# Refining a minibinder against a DNA-binding transcriptional regulator

The target is a DNA-binding transcriptional regulator from the Terrabacteria group.

Target sequence: MLKRRQPVATPRPKSGAPAQTWVTPATTDLFQTIAGLKSPDEAERFFRDLCTIPELHTLAHRWEVAKLLDQGVHYADIAQRTGASTATITRINSWRRFGTGGYRLLLDRRKARSR

Starting binder sequence: HISDQEYEENRPDLAAFRRRYENYARAVAGEGGAAQKKLREMREMLQQQERDFAPHARRYEEQKRQ

Here is the predicted structure of the unmutated complex.
Amino acid sequence: MLKRRQPVATPRPKSGAPAQTWVTPATTDLFQTIAGLKSPDEAERFFRDLCTIPELHTLAHRWEVAKLLDQGVHYADIAQRTGASTATITRINSWRRFGTGGYRLLLDRRKARSR
Amino acid sequence: HISDQEYEENRPDLAAFRRRYENYARAVAGEGGAAQKKLREMREMLQQQERDFAPHARRYEEQKRQ
């Protein structure tokens, strides 16, 4: 049971708006597969097989920056701690604040688990 | 500043965010207050990203012509 309503970072398009063009049956199937993972062990095995190690590090790096942004850490400190450029931090923050709600959803769940 | 590799990896995401901003602007045309504030904040973030990438965007376009 979710304790929070769906994120409101970006409203759903009004009737008649174009569908998301990057979504395909293959991406939908991938997302359904990911949604079915039952444990950190299953997620590690799947992403290890699916991704190269550099791809995994890139994904983990982006998530770390998003977490620090949500904690209110200043950009200069994020850059020092993670090695991310200001441009990368700004891009991640743009999607955290105004993206599809994906970062918001999981960052909020993370906070709920901590207390 | 960013590396050329970082620019290439992120260039499609900047375009995707611009499209997101444009879609939102159309969706909230004629709405007031809170929607317009969000639109301004999205525009500010988009403009910052464009400034961050501008030096590399010019080099990228020059390299494509060669």

All structures and binding outcomes here are computed predictions, with no affinity measurements to support them.

## Helix 2 and the surface from A87 to F98

Trial 1, M42F/Q48K, is predicted to be helpful and becomes the incumbent, the design on which further substitutions are made. The starting binder has no reliable docked position. Now F42 rests against target F98, and K48 lies along target Y75 and T90. An aromatic partner plausibly suits F98, but either helix 2 substitution could be responsible.

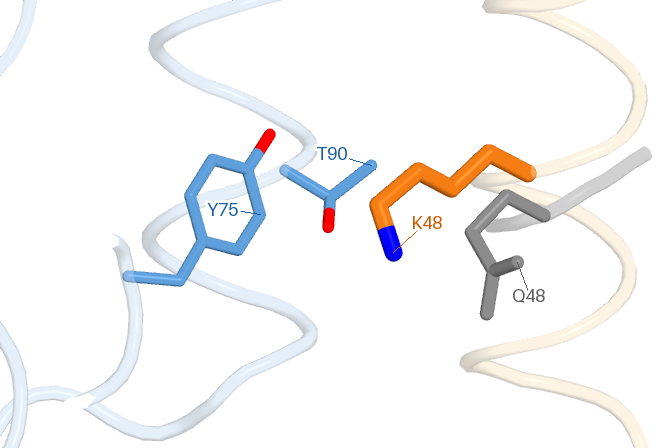
Q48K beside target Y75 and T90, with the old side chain gray, the new one orange and target residues blue. The close-ups each come from a single predicted structure, whose polar contacts are dashed; the text follows the consensus of the predictions, so the two can differ.

Trial 2, K38R/M45Q/H56F, comes out far ahead in the prediction and is carried forward. R38 stays against target F98 and adds a hydrogen bond to the backbone of R97. Q45 keeps methionine's packing against target S94 and F98, while its amide bonds to S94 and R97. F56 covers target S85 and A87, where histidine had no stable contact.

Elsewhere, binder E9 gains salt bridges to target R62 and R91, and Q5 bonds to target T58. Binder D13 and E41 lose their respective bridges to R91 and R97, and F53 leaves target A87. No single substitution can be credited for so broad a rearrangement.

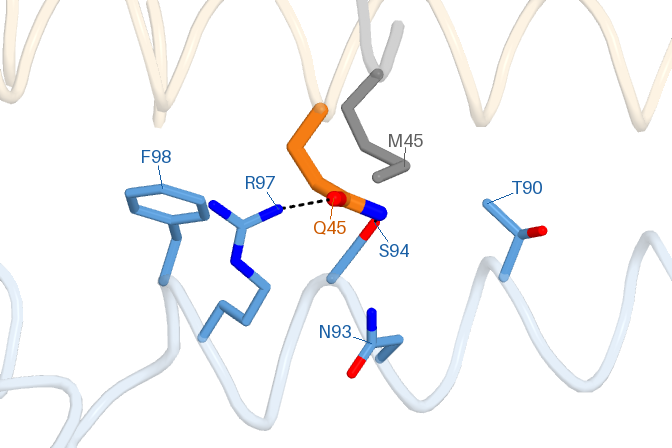
M45Q among target T90, N93, S94, R97 and F98.

## Both helices around T88 and T90

Trial 3, N10G/E41N, underperforms badly in silico. In the incumbent, N10 on helix 1 sits against target A87 and hydrogen-bonds to T88 and R91, while E41 on helix 2 touches target F98. The variant cannot be docked with confidence. Glycine removes the bonding amide and tends to loosen helices, a likely cause, although E41N may contribute.

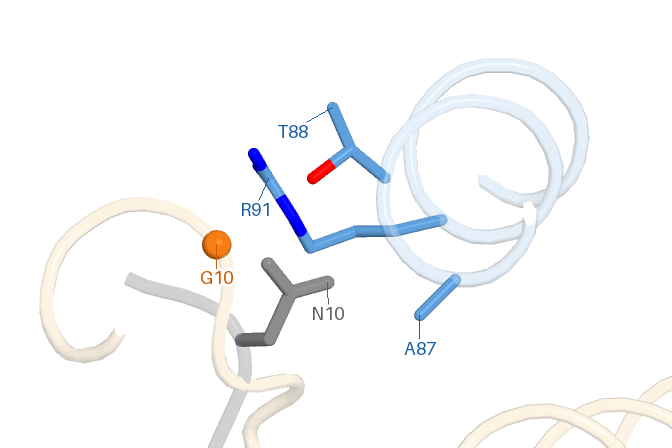
N10G overlaid on the earlier pose, near target A87, T88 and R91.

Trial 4, K48R/F56L, is predicted to be very harmful. R48 still reaches target T90 but no longer Y75, and the smaller L56 loses hold of target S85 and A87. Hydrogen bonds from binder Q5, E6 and N10 to target T58, T88 and R91, respectively, also disappear. Packing by helix 2 may therefore help to position helix 1.

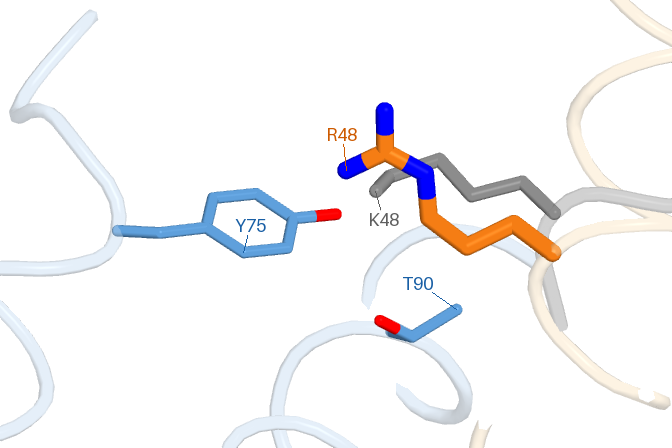
K48R with target Y75 and T90.

## Helix 1 and the basic patch at R62 and R91

Trial 5, Y24F, comes out far behind in the prediction. Removing a hydroxyl from helix 1 leaves no dependable binding mode, yet Y24 has no persistent target contact in this incumbent. The contacts do not explain the result.

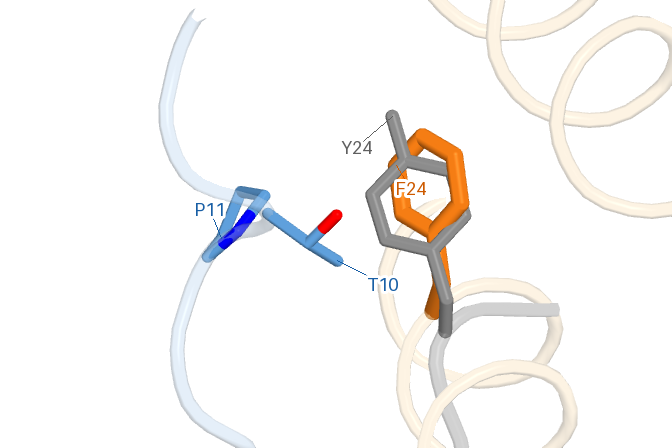
Y24F overlaid on the earlier pose, near target T10 and P11.

Trial 6, E9Q, strongly underperforms in silico. Binder E9 forms salt bridges with target R62 and R91, and with glutamine in its place the docking becomes uncertain. Because the side chains are nearly the same shape, the negative charge is probably what these arginines require.

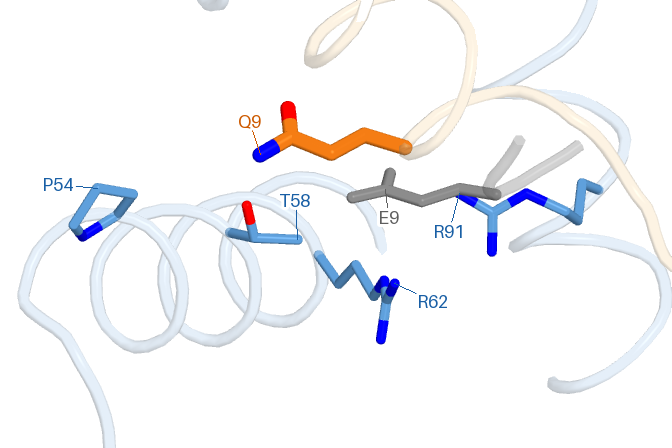
E9Q overlaid on the earlier pose, with target T58, R62 and R91.

## The surface around S94, W95 and F98

Trial 7, F42I, is predicted to be severely harmful. F42 on helix 2 lies against target F98, whereas the isoleucine variant finds no convincing placement. Hydrophobicity alone seems insufficient: a short, branched side chain lacks the reach and flat face of a ring.

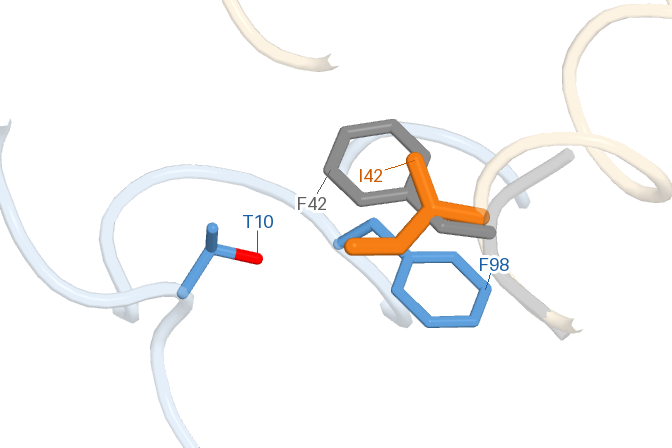
F42I overlaid on the earlier pose, beside target T10 and F98.

Trial 8, Q5Y/R26M/Q45H, falls far behind in the prediction. Y5 preserves the hydrogen bond to target T58, and binder position 26 has no lasting contact either way. H45 packs against target N93, S94 and F98 and bonds to S94, but loses glutamine's bond to R97.

New links join binder E9, N10 and E41 to target R91, S85 and R97, respectively. Meanwhile, E6 loses its bonds to target S85 and T88, and N10 its bond to R91. The gains apparently fail to repay the losses, though the responsible substitution is unclear.

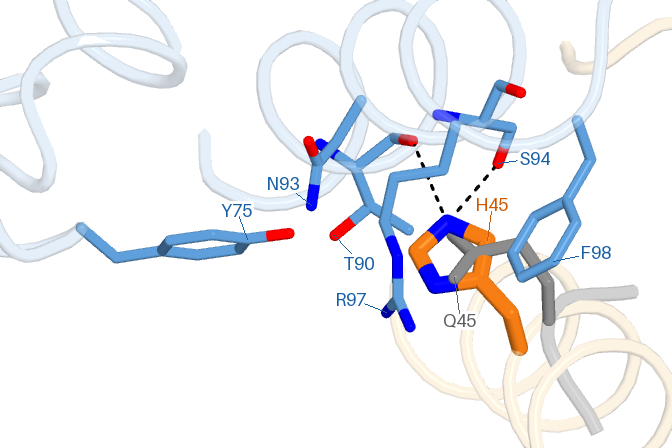
Q45H among target N93, S94, R97 and F98.

Trial 9, D13K/R20K/F56D, underperforms by a wide margin in silico. In the incumbent, D13 lies against target R91 and W95 and bonds to W95. R20, further along helix 1, rests on target W95 and G99 and bonds to the backbone of F98 and G99. The variant has no trustworthy pose. Plausible causes include a positive charge next to target R91 and a carboxylate replacing the ring that covered S85 and A87.

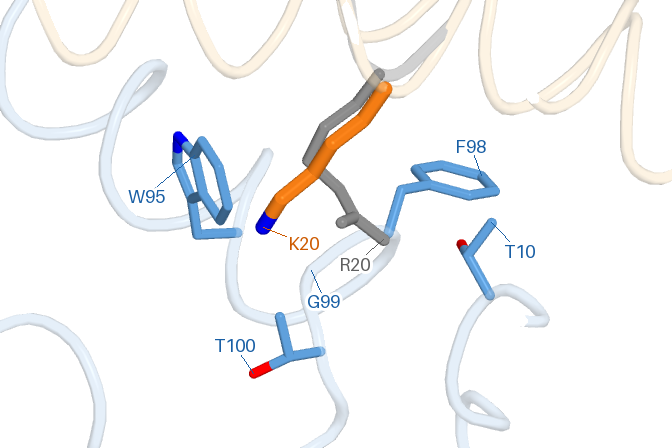
R20K overlaid on the earlier pose, near target W95, F98 and G99.

## The N-terminal half of helix 1

Trial 10, P12R, comes out ahead in the prediction and becomes the incumbent. Neither residue makes steady contact with the target. Binder Q5 even loses its bond to target T58, and F17 its packing against target W95, so the contacts offer no explanation. Proline lacks a backbone amide hydrogen, and replacing it may let helix 1 form more regularly.

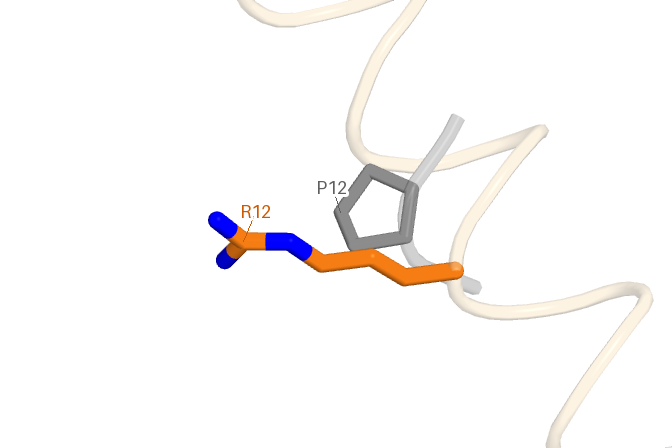
P12R, with no target residue near enough to be drawn.

Trial 11, E6Q/N10Q, is predicted to be highly harmful. Q6 loses the hydrogen bonds that E6 makes to target S85 and T88, and the longer Q10 only grazes target A87, T88 and R91. Binder E9 also loses its bridge to R91, and F56 lifts off S85 and A87. New packing of F17 on target W95 and R20 on target T100 does not compensate. This polar site appears sensitive to charge, length or both.

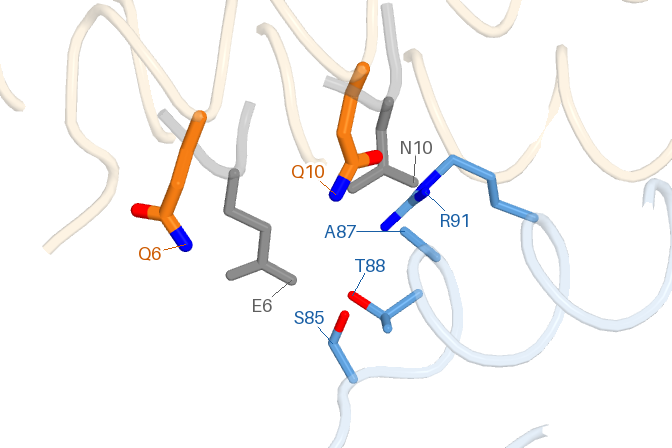
E6Q/N10Q facing target S85, A87, T88 and R91.

Trial 12, D13L, lands far behind in the prediction. D13 sits against target R91 and hydrogen-bonds to W95. Leucine instead packs against target S94, W95 and F98, and the binder adopts a different pose. A small acidic residue may hold helix 1 in register in a way that a nonpolar one cannot.

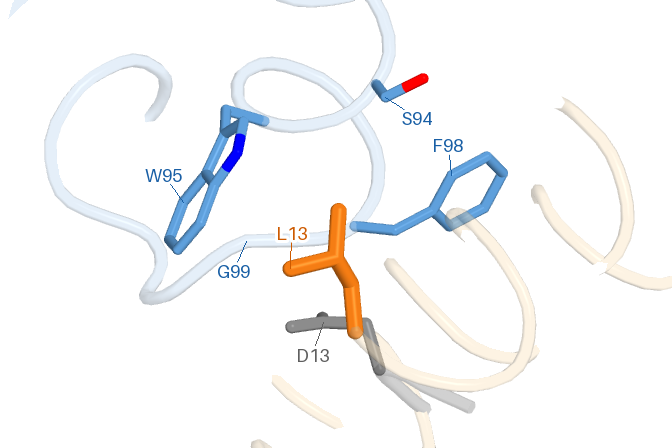
D13L near target S94, W95, F98 and G99, with the old binder overlaid on the new pose.

## The rim at R97, F98 and G99

Trial 13, R38M/F42Y, underperforms markedly in silico. Both new side chains still contact target F98, but methionine cannot supply arginine's hydrogen bond to the R97 backbone. That loss may be the cause, or the tyrosine hydroxyl may be poorly accommodated. The trial does not separate them.

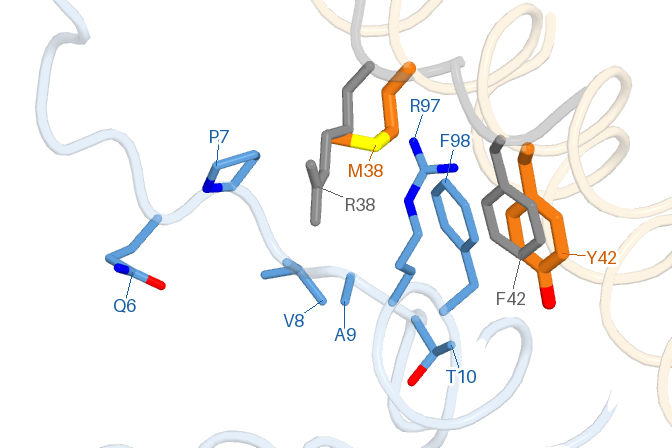
R38M/F42Y with target V8, T10, R97 and F98.

Trial 14, D13A/R20K/F56N, is predicted to be very harmful. No reliable complex emerges. As in trial 9, the binder gives up the carboxylate beside target R91 and W95, the guanidinium at the F98 and G99 backbone, and the ring over S85 and A87. Alanine is neutral, so repulsion at position 13 cannot account for both results.

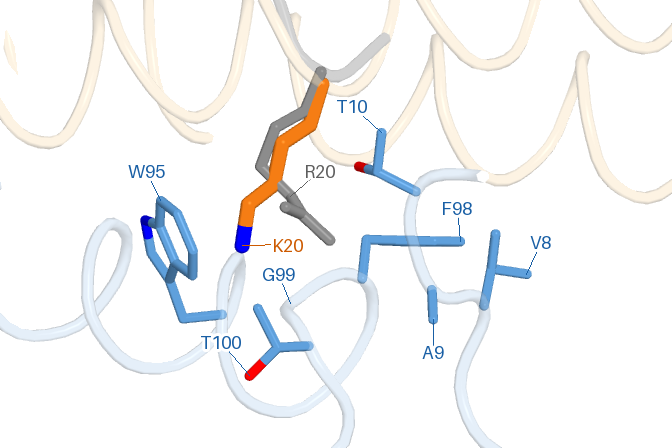
R20K overlaid on the earlier pose, among target T10, W95, F98 and G99.

## The center at T90 and R91, and its flanks

Trial 15, Q49F, outperforms the incumbent in silico and replaces it. On helix 2, F49 keeps glutamine's packing against target T90 and R91 but gives up a hydrogen bond to S94. The ring probably covers the threonine methyl group and the arginine's aliphatic stem well enough to outweigh that bond.

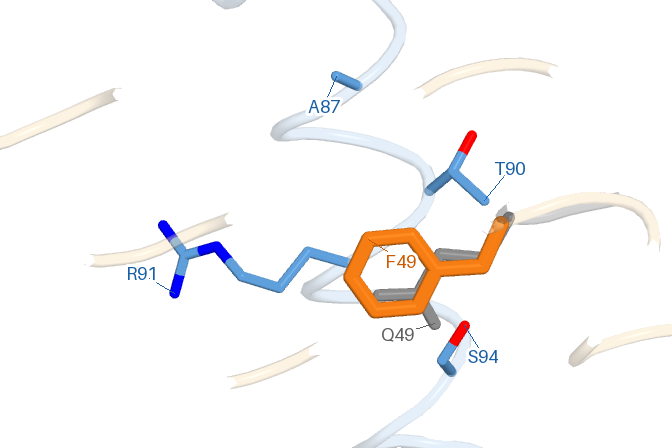
Q49F beside target A87, T90, R91 and S94.

Trial 16, E9R/Y24F/D52A, comes out behind in the prediction. R9 still touches target R91, but the salt bridges are gone and its positive charge lies near R62. F24 lacks the contact with target T10 that Y24 makes in this incumbent. A52 on helix 2 keeps packing against target T86 and T90 but cannot hydrogen-bond to T90. Binder K48 also leaves target Y75 and approaches the positive R97. Lost charge pairing would agree with trial 6, although Y24F was also harmful alone.

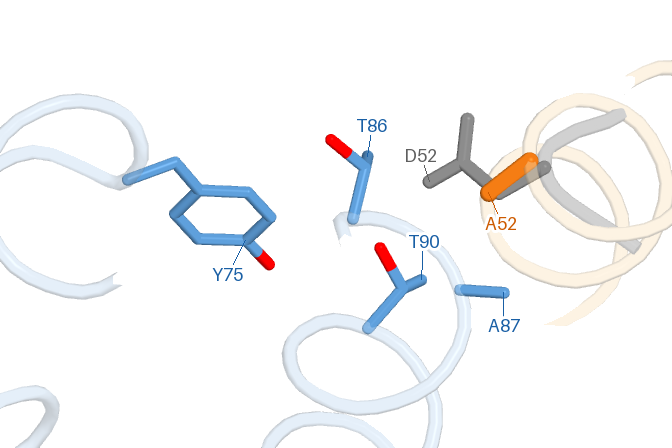
D52A near target Y75, T86, A87 and T90.

Trial 17, R20I/E41M, is predicted to be harmless but brings no gain, so the incumbent stays. I20 trades arginine's contacts with target W95, F98 and G99 for packing against T10. Binder position 41 only brushes target R97 and F98 before and after, and N10 loses its bond to target R91. R20's backbone bonds thus seem replaceable, which points toward positions 13 and 56 in trials 9 and 14 without clearing R20K.

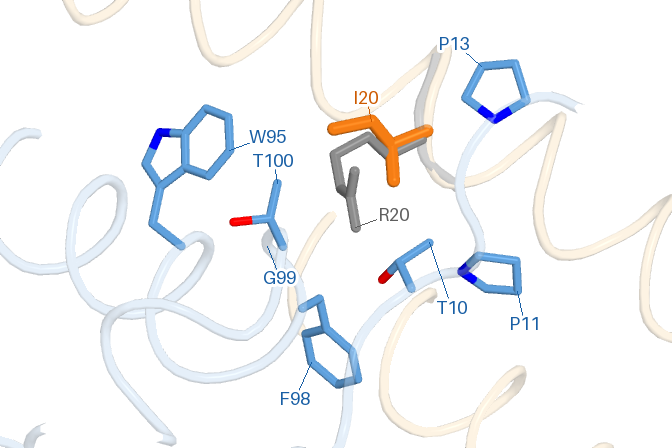
R20I among target T10, W95, F98 and G99.

## The interface as a whole

The best design is that of trial 15, which carries P12R/K38R/M42F/M45Q/Q48K/Q49F/H56F. It comes out far ahead of the start in the prediction, with a confidently modelled interface.

Final binder sequence: HISDQEYEENRRDLAAFRRRYENYARAVAGEGGAAQKRLREFREQLQKFERDFAPFARRYEEQKRQ

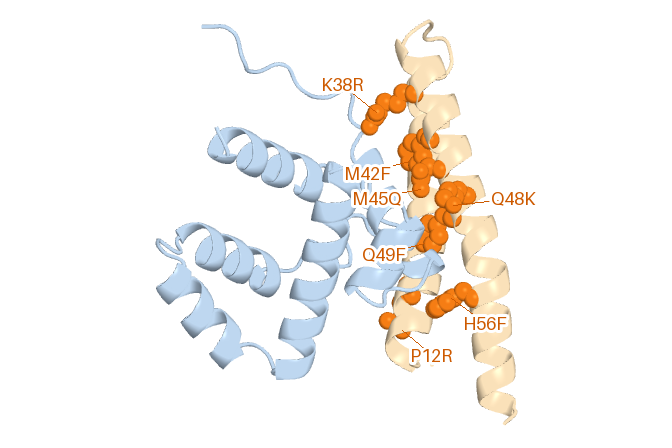
The final complex, with the target pale blue, the binder pale orange and side chains that differ from the start as orange spheres.

On helix 1, the predictions favor acidic and short polar side chains: E9 between target R62 and R91, D13 against target R91 and W95, and E6 and N10 bonding around target T88. Binder F17 adds packing against target S94 and F98. Arginine is preferred to proline at position 12, and tyrosine to phenylalanine at position 24.

On helix 2, they favor phenylalanine at position 42 against target F98 and at position 49 against target T90 and R91. Support for the rest comes only from combined substitutions: F56 over target S85 and A87, K48 along target Y75, and hydrogen bonds from R38 to the target's V8 and R97 backbone, from Q45 to S94 and R97, and from D52 to T90.

The predictions disfavor removing the acid at binder position 9 or 13, or placing isoleucine at 42. With less certainty, they also disfavor resizing N10 or losing the ring at 56. Binder positions 20 and 41 appear to leave some room for variation.